A nanobody against a T9SS type A sorting domain-containing protein

The target is a T9SS type A sorting domain-containing protein from Candidatus Poseidoniales, possibly a single domain of it: MQNTNYLNILENEDHTPSEYSLLPAYPNPFNGLVNIPFAVPYQTNSKIIIFNVIGQKVNEISIEHFGTGKHTINWNGENELGHDVGSGIYFAQLDIEGARDFQKLVYLK

The starting nanobody, numbered sequentially along the chain like the target: QVQLQESGGGLVQAGGSLTLSCAVSGLTFSNSIIGWFRQAPGKEREFVAAIDLRDGGTYYTDSVKGRFTISRDNAKNTVFLQMNSLKPEDTAVYYCAAIPLFSSGERPPGGLYVYWGQGTQVTVSS

This is the structural model for those sequences.
């Protein structure tokens, strides 16, 4: 049984993040699904919140279960009720204690 | 301490022009998004325009496209809203607001736009 993910061992010193961050989303613009990569230096209570350009929350995705490393979540252009929010400019915001970061998402259905 | 200070409001006749300024201090200007919002009496605050200071991207609500231009002067940490072809329905208090990219050690109030100015009145007479 592997107690250590050996991929993490092989890359740990070169790819261990020193801070939380969002990485460039792709594809961007997107027409159905956008991938939102992020870096986690340590597991903590955290989430990614999707906002529209006027600052209204559209959706949120907990990332508190991710450990140290680089990860990716996705968003399908839907609000929390499962309804399509429509084409437009959105922001993914990393929300943790002591830090915030964001990436602009261009939704073109 | 983050401060946003609007200026440039006033009374103008329909068809006229005004330029609003938003001076920003206490945050990393080049890594911010600065937006303009407006609120007419008895109405909800609405988005007008924003500029992403990382890449220069600009965004406008439909009713101001072609008439308003948002721009910046990085040396003065200032964002401008040039308003042309003004209409009476543009009458409102105009606010600038900021999205900070990182907030070291302190969690500001929730939402995307965290910091707001006090507002500047724009009145367009017919």
């Amino acid at each position: 049984m592997q107690n250590t993910n050996y991929l993490n061992i092989l890359e740990n010193e070169d790819h261990t993040p020193s801070e939380y961050s969002l990485l460039p989303a792709y594809p961007n613009p997107f027409n159905g699904l956008v991938n939102i990569p992020f870096a986690v230096p340590y597991q903590t209570n955290s989430k990614i919140i999707i906002f529209n350009v006027i600052g209204q929350k559209v959706n949120e995705i907990s990332i508190e279960h991710f450990g140290t490393g680089k990860h990716t979540i996705n968003w399908n252009g839907e609000n929390e009720l499962g309804h399509d929010v429509g084409s437009g400019i959105y922001f993914a915001q990393l929300d943790i204690e002591g830090a915030r970061d964001f990436q602009k998402l261009v939704y073109l259905k | 301490q983050v401060q946003l200070q609007e200026s440039g409001g006033g009374l103008v006749q329909a068809g006229g022009s005004l330029t609003l300024s938003c001076a920003v201090s206490g945050l990393t200007f080049s890594n911010s998004i600065i937006g303009w919002f407006r609120q007419a009496p008895g109405k909800e605050r609405e988005f007008v325009a924003a500029i992403d200071l990382r890449d220069g991207g600009t965004y406008y609500t439909d009713s101001v496209k072609g008439r308003f231009t948002i721009s910046r002067d990085n040396a003065k940490n200032t964002v401008f809203l040039q308003m042309n072809s003004l209409k009476p329905e543009d009458t409102a208090v105009y606010y600038c607001a900021a999205i900070p990219l990182f907030s070291s050690g302190e969690r500001p109030p929730g939402g995307l736009y965290v910091y707001w100015g006090q507002g500047t009145q724009v009145t367009v007479s017919s």

Every structure and binding outcome here comes from computation, and nothing has been measured.

Step 1. We begin in the binder's CDR3, with Arg107 to Met and Leu112 to Val. Arg107 forms a salt bridge with target Asp95 but lies near the like-charged target Arg100, while Leu112 rests on target Phe51, Gly55 and Phe91. The pair is predicted to weaken binding. No reliable pose emerges, so either the lost charge or the shorter hydrophobic side chain could be responsible. We keep the starting design as the parent sequence, our best so far.

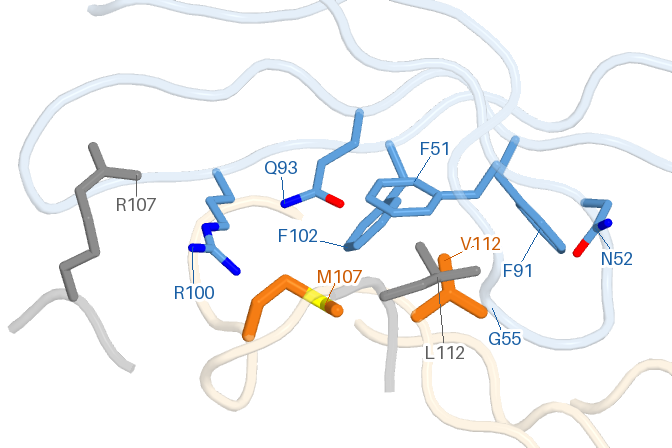
Arg107 to Met and Leu112 to Val near target Phe51, Phe91 and Arg100, with old side chains gray, new ones orange and target residues blue. Throughout, dashed lines are the polar contacts of just the one model drawn; the text follows the consensus of the predictions, so the two can differ.

Step 2. Also in CDR3, we change Tyr113 to Leu. The tyrosine hydrogen-bonds to the backbone of target Val53 and lies against target Ile54 and Gly55. This variant is predicted to bind worse, and we set it aside. Its placement is uncertain, but leucine has no hydroxyl to offer that backbone, which plausibly matters.

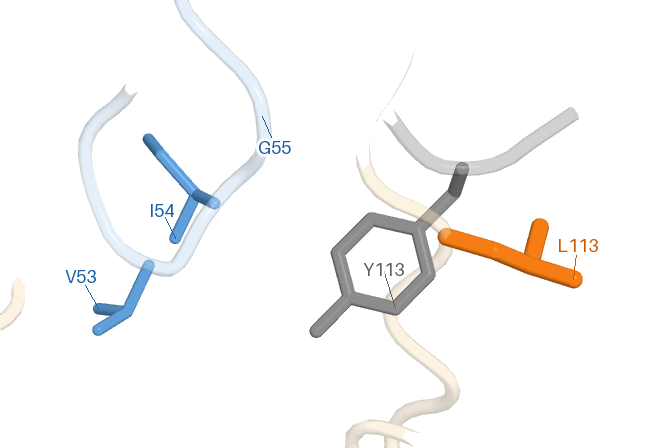
Tyr113 to Leu beside target Val53, Ile54 and Gly55.

Step 3. Three CDR3 replacements come together: Ile99 to Val, Leu101 to Arg and Arg107 to Ile. Ile99 and Leu101 both touch target Phe102, and Arg107 pairs with target Asp95. The combination is predicted to destabilize the complex, so the parent sequence stays. Again there is no dependable pose. Trimming one hydrophobic neighbor of an aromatic ring and charging another may be costly, though we cannot separate the three effects.

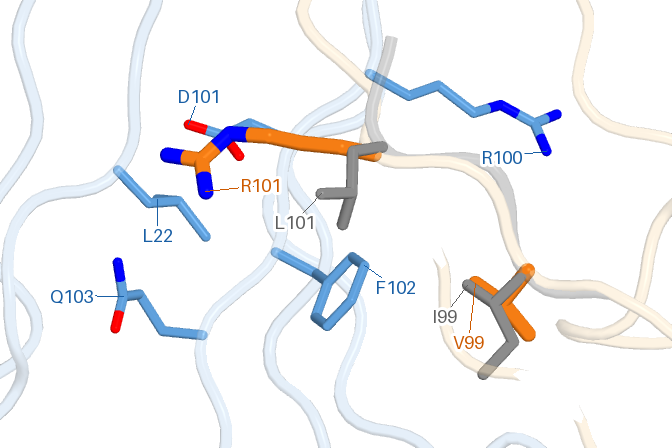
Ile99 to Val and Leu101 to Arg near target Arg100, Asp101 and Phe102, with the variant laid onto the earlier pose.

Step 4. Next come Ile33 to Phe in CDR1 and Ser103 to Phe in CDR3. Ile33 contacts target Phe91 and Phe102, while Ser103 only grazes target Gly98, Ala99 and Arg100. The new design is predicted to bind more tightly and becomes the parent sequence. Binder Phe33 now spans target Val53 and Phe91, and binder Phe103 just brushes target Arg100. Elsewhere, binder Arg107 is no longer close to that arginine, and binder Tyr59 stops packing against target Lys104. Better hydrophobic coverage and less repulsion may both contribute.

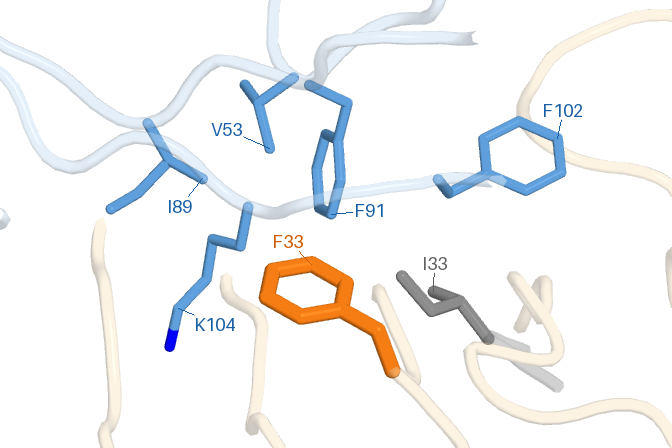
Ile33 to Phe among target Val53, Ile89, Phe91 and Phe102.

Step 5. In CDR3 we make Gly105 to Tyr, Arg107 to Tyr and Pro108 to Val. By now neither Gly105 nor Arg107 holds a steady contact, and Pro108 only skims target Arg100. Together they are predicted to stabilize the complex, and all three are carried forward. Binder Tyr105 settles on target Ala99 and binder Tyr107 on target Gly98, while Val108 remains peripheral. Binder Phe103 gains target Ala99 and Asp101, and binder Ser104 forms a backbone-to-backbone hydrogen bond with target Arg100. The loop appears to lie down along the target's strand.

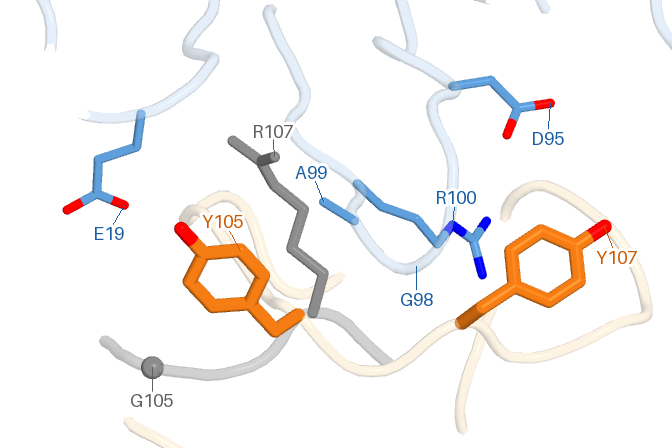
Gly105 to Tyr and Arg107 to Tyr near target Gly98, Ala99 and Arg100, with the old binder laid onto the new pose.

Step 6. Now we try Tyr113 to Met, where the tyrosine bonds to the backbone of target Val53 and packs against target Val53 and Ile54. The replacement is predicted to weaken binding and is dropped. Methionine finds no lasting contact. Framework Phe47 loses the same two target residues, and binder Ile99 loses target Phe102, although binder Phe33, Phe37 and Tyr59 pick up contacts. Taken with the leucine result, this suggests that the tyrosine's ring and hydroxyl help seat the binder.

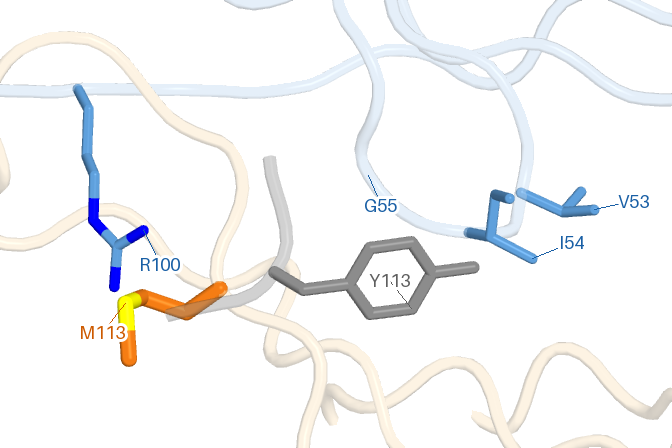
Tyr113 to Met near target Val53, Ile54 and Gly55.

Step 7. Tyr105 to Phe removes the hydroxyl from the CDR3 ring that covers target Ala99. Predicted binding is essentially unchanged, and the parent sequence keeps its tyrosine. The phenylalanine touches target Gly98 and Ala99 only lightly, so this hydroxyl probably contributes little.

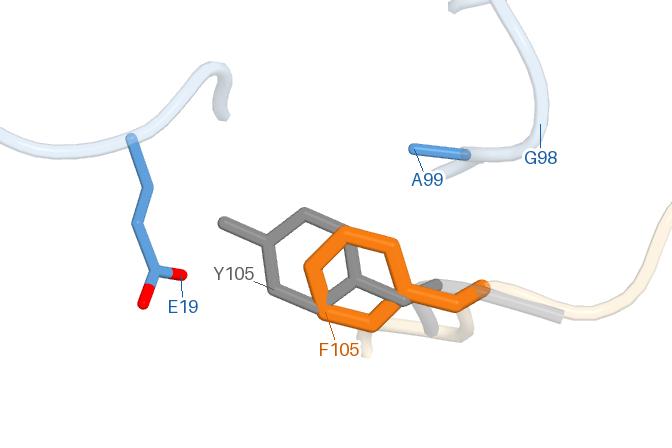
Tyr105 to Phe beside target Gly98 and Ala99.

Step 8. Consider Leu112 to Thr on its own. This CDR3 leucine now reaches four target residues, Phe51, Gly55, Phe91 and Phe102. The variant is predicted to bind far more weakly, and leucine stays. No trustworthy pose is found. A short, polar side chain probably cannot fill a hollow lined by three aromatic rings.

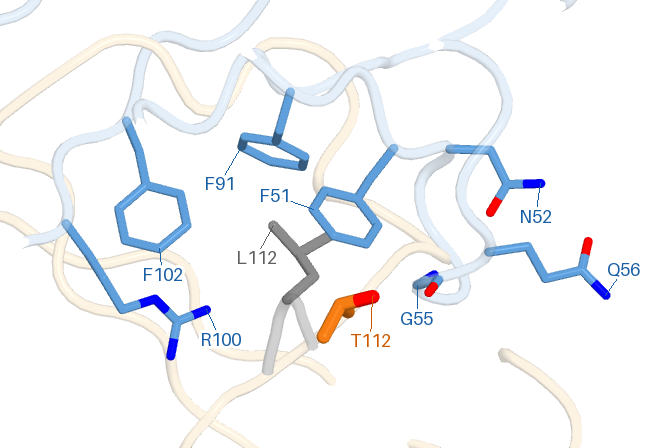
Leu112 to Thr among target Phe51, Gly55, Phe91 and Phe102, with the variant laid onto the earlier pose.

Step 9. We combine Phe33 to Tyr in CDR1 with Phe102 to Leu and Tyr105 to Met in CDR3. Phe33 sits on target Val53 and Phe91, the binder's Phe102 grazes target Arg100 and Asp101, and Tyr105 covers target Ala99. These are predicted to destabilize the complex greatly, and none is kept. Binder Tyr33 retains target Phe91 but loses Val53, while binder Leu102 and Met105 make only glancing contact. A hydroxyl in a hydrophobic patch and the missing ring over target Ala99 are both possible causes.

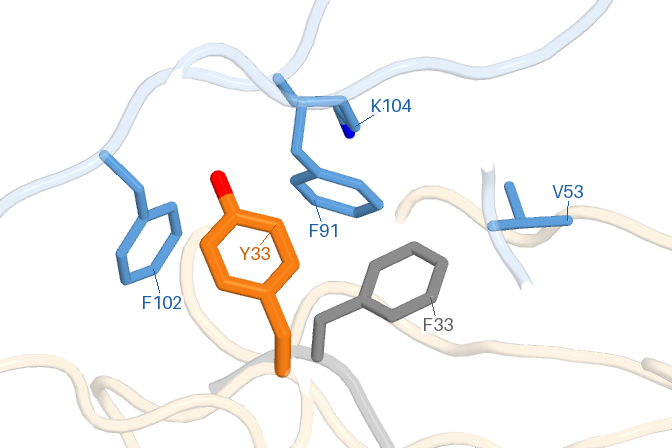
Phe33 to Tyr near target Val53, Phe91 and Phe102.

Step 10. Early in CDR3 we make Ile99 to Leu and Pro100 to Trp. Ile99 touches target Phe91 and Phe102, and Pro100 brushes the latter. The design is predicted to bind worse, so we retain the parent sequence. Binder Leu99 holds only target Phe91, and the tryptophan finds no stable partner. Both positions thus let go of target Phe102, perhaps because isoleucine's branching or proline's rigidity shapes the loop.

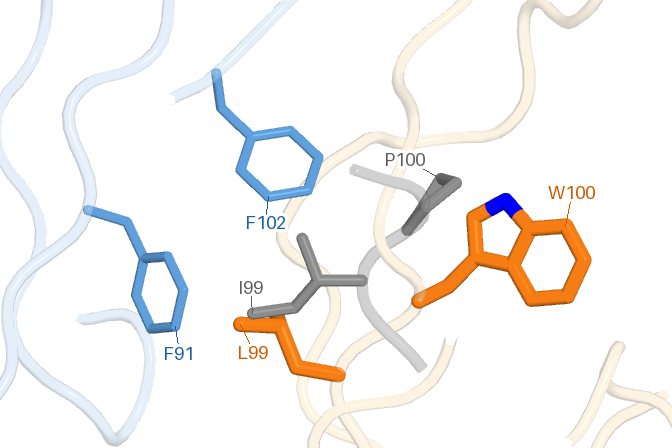
Ile99 to Leu and Pro100 to Trp beside target Phe91 and Phe102.

Step 11. This step touches all three CDRs, with Phe33 to Ile, Asp52 to Glu and Leu112 to Val. Phe33 contacts target Val53 and Phe91, Asp52 forms a salt bridge with target Lys104, and Leu112 fills the aromatic hollow. The set is predicted to weaken binding sharply and is discarded. The binder cannot be placed with confidence. Shrinking two hydrophobic anchors is a plausible cause, and we learn nothing separate about the longer acid.

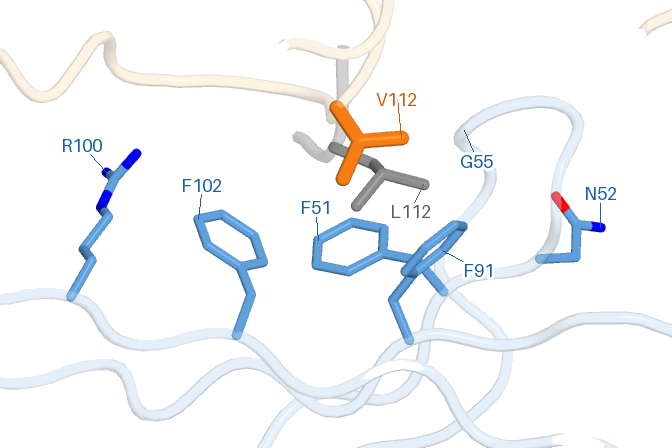
Leu112 to Val among target Phe51, Gly55, Phe91 and Phe102.

Step 12. Phe33 to Ile and Tyr105 to Gly restore two starting residues, replacing the binder's rings on target Val53 and Phe91 and on target Ala99. The result is predicted to bind much worse, and both rings stay. Binder Ile33 reaches only target Phe91, and Gly105 scarcely meets target Gly98. Binder Phe103 also loses target Ala99, and binder Ser104 loses its backbone bond to target Arg100. A flexible glycine may loosen this whole stretch, though position 33 could share the cost.

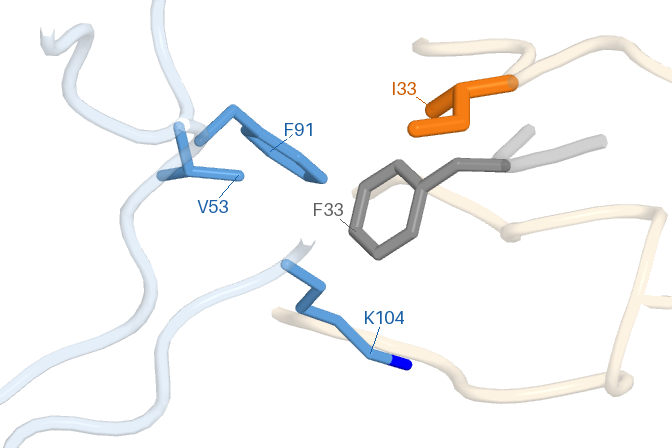
Phe33 to Ile near target Val53 and Phe91.

Step 13. We turn to Ser104 to Val, at the CDR3 residue whose backbone pairs with that of target Arg100. This single replacement is predicted to bind far more tightly, giving a new parent sequence. Valine keeps the hydrogen bond and adds packing against the arginine, while binder Pro100 and Val114 both close onto target Phe102. Valine favors an extended backbone, so it probably steadies the strand pairing as well as adding nonpolar surface.

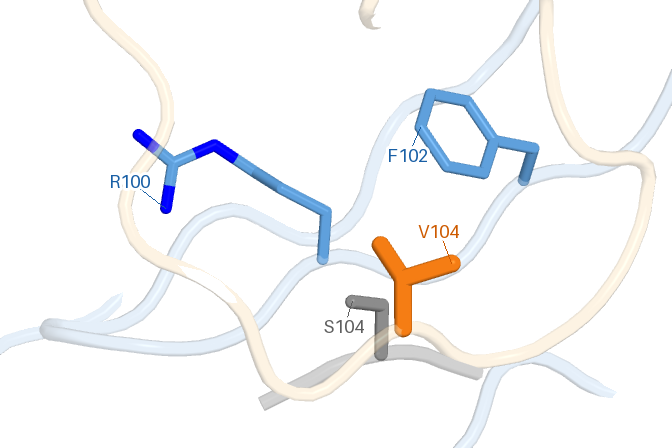
Ser104 to Val beside target Arg100 and Phe102.

Step 14. Further along CDR3 we make Tyr107 to Phe and Pro109 to Ser. Tyr107 at this point only skims target Gly98, and Pro109 has no consistent contact. The pair is predicted to strengthen binding, and both enter the parent sequence. Binder Phe107 still skims target Gly98, and binder Ser109 lightly touches target Arg100. Such small contact changes do not explain the gain.

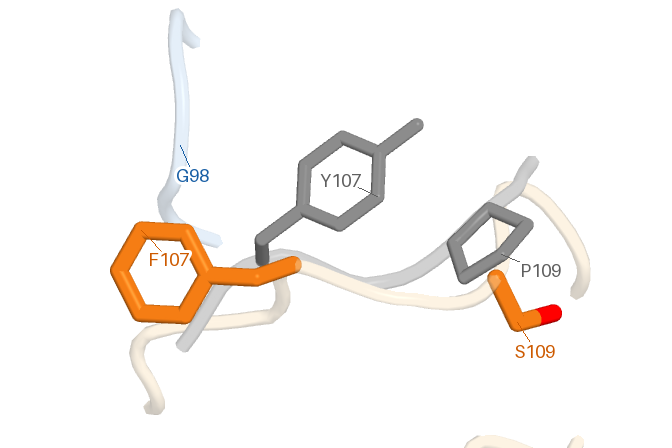
Tyr107 to Phe and Pro109 to Ser near target Gly98.

Step 15. Two CDR3 residues grow, with Phe103 to Tyr and Leu112 to Phe. Phe103 packs against target Tyr20, Ala99 and Asp101 and has a backbone hydrogen bond to the last, while Leu112 occupies the aromatic hollow. This is predicted to destabilize the complex severely, and neither is retained. Binder Tyr103 keeps only its packing on target Asp101. Binder Phe112 meets the same four partners as leucine, but binder Pro100 and Val114 leave target Phe102, and binder Gly111 loses a backbone hydrogen bond to target Gln93. Extra bulk at either position may push the loop outward.

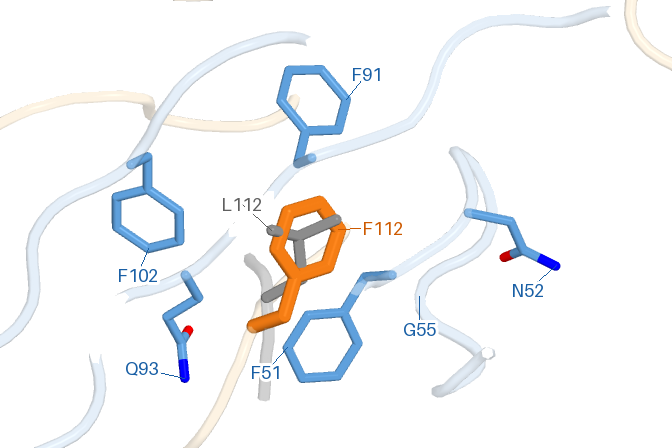
Leu112 to Phe among target Phe51, Gly55, Phe91, Gln93 and Phe102.

Step 16. Here we make Phe103 to Gly and Phe107 to Asn in CDR3. The first ring contacts target Tyr20, Ala99 and Asp101, and the second grazes target Gly98. The variant is predicted to bind much more weakly, leaving the parent sequence in place. Glycine hardly touches the target, while binder Asn107 makes backbone hydrogen bonds to target Gly98 and Arg100 and packs against the latter. The backbone pairing with target Arg100 passes from binder Val104 to Tyr105, and binder Pro100 loses target Phe102. The loop seems to slip out of register, and its new contacts apparently do not compensate.

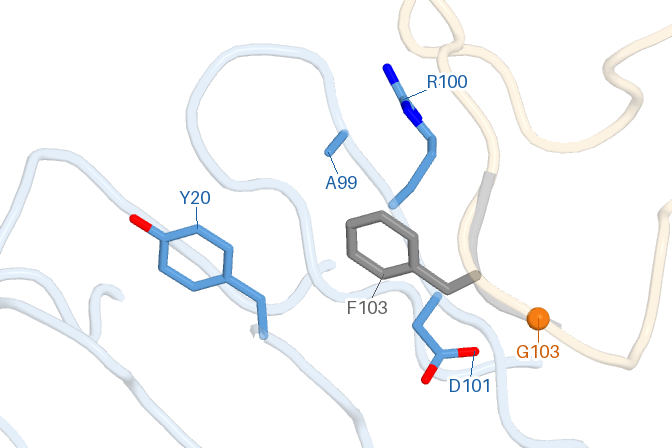
Phe103 to Gly near target Tyr20, Ala99, Arg100 and Asp101.

The best design overall comes from step 14. It carries Phe33, Phe103, Val104, Tyr105, Phe107, Val108 and Ser109, has a confidently modelled interface, and is predicted to bind far better than the starting nanobody: QVQLQESGGGLVQAGGSLTLSCAVSGLTFSNSFIGWFRQAPGKEREFVAAIDLRDGGTYYTDSVKGRFTISRDNAKNTVFLQMNSLKPEDTAVYYCAAIPLFFVYEFVSGGLYVYWGQGTQVTVSS

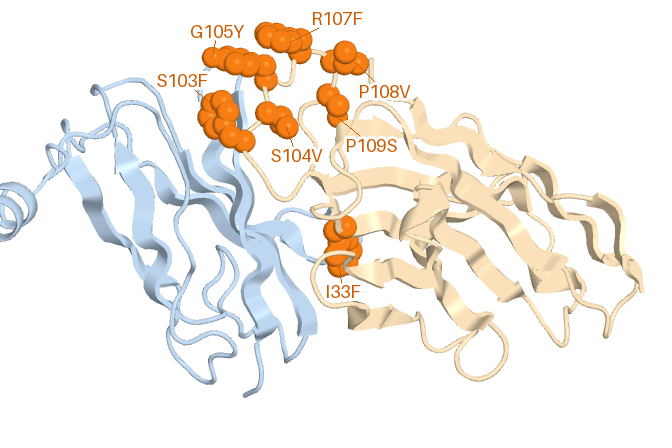
The whole final complex, with the target pale blue, the binder pale orange and the side chains that differ from the start as orange spheres.

So what does this target want? The predictions favor closely fitted hydrophobic side chains over target Phe51, Phe91 and Phe102. Binder Leu112 is central, supported by Phe33, Ile99, Pro100, Leu101 and Val114. At the target's loop around Val53 and Ile54, the modelled binder uses framework Phe37 and Phe47, and tyrosine at 113, with its hydrogen bond, is preferred to leucine or methionine.

Along target Gly98 to Asp101, the predictions favor an extended CDR3 with phenylalanine at 103, valine at 104 and either tyrosine or phenylalanine at 105. Binder Val104 and Glu106 pair with the target's backbone. Acidic side chains meet the positive charges, with binder Glu106 at target Arg100 and binder Asp52 and Asp55 at target Lys104, though their individual value is untested.

The clearest things to avoid are a small polar residue at binder position 112 and the loss of tyrosine at 113. More tentatively, since these came in combinations, the predictions disfavor valine or phenylalanine at 112, isoleucine or tyrosine at 33, tyrosine at 103, and glycine at 103 or 105.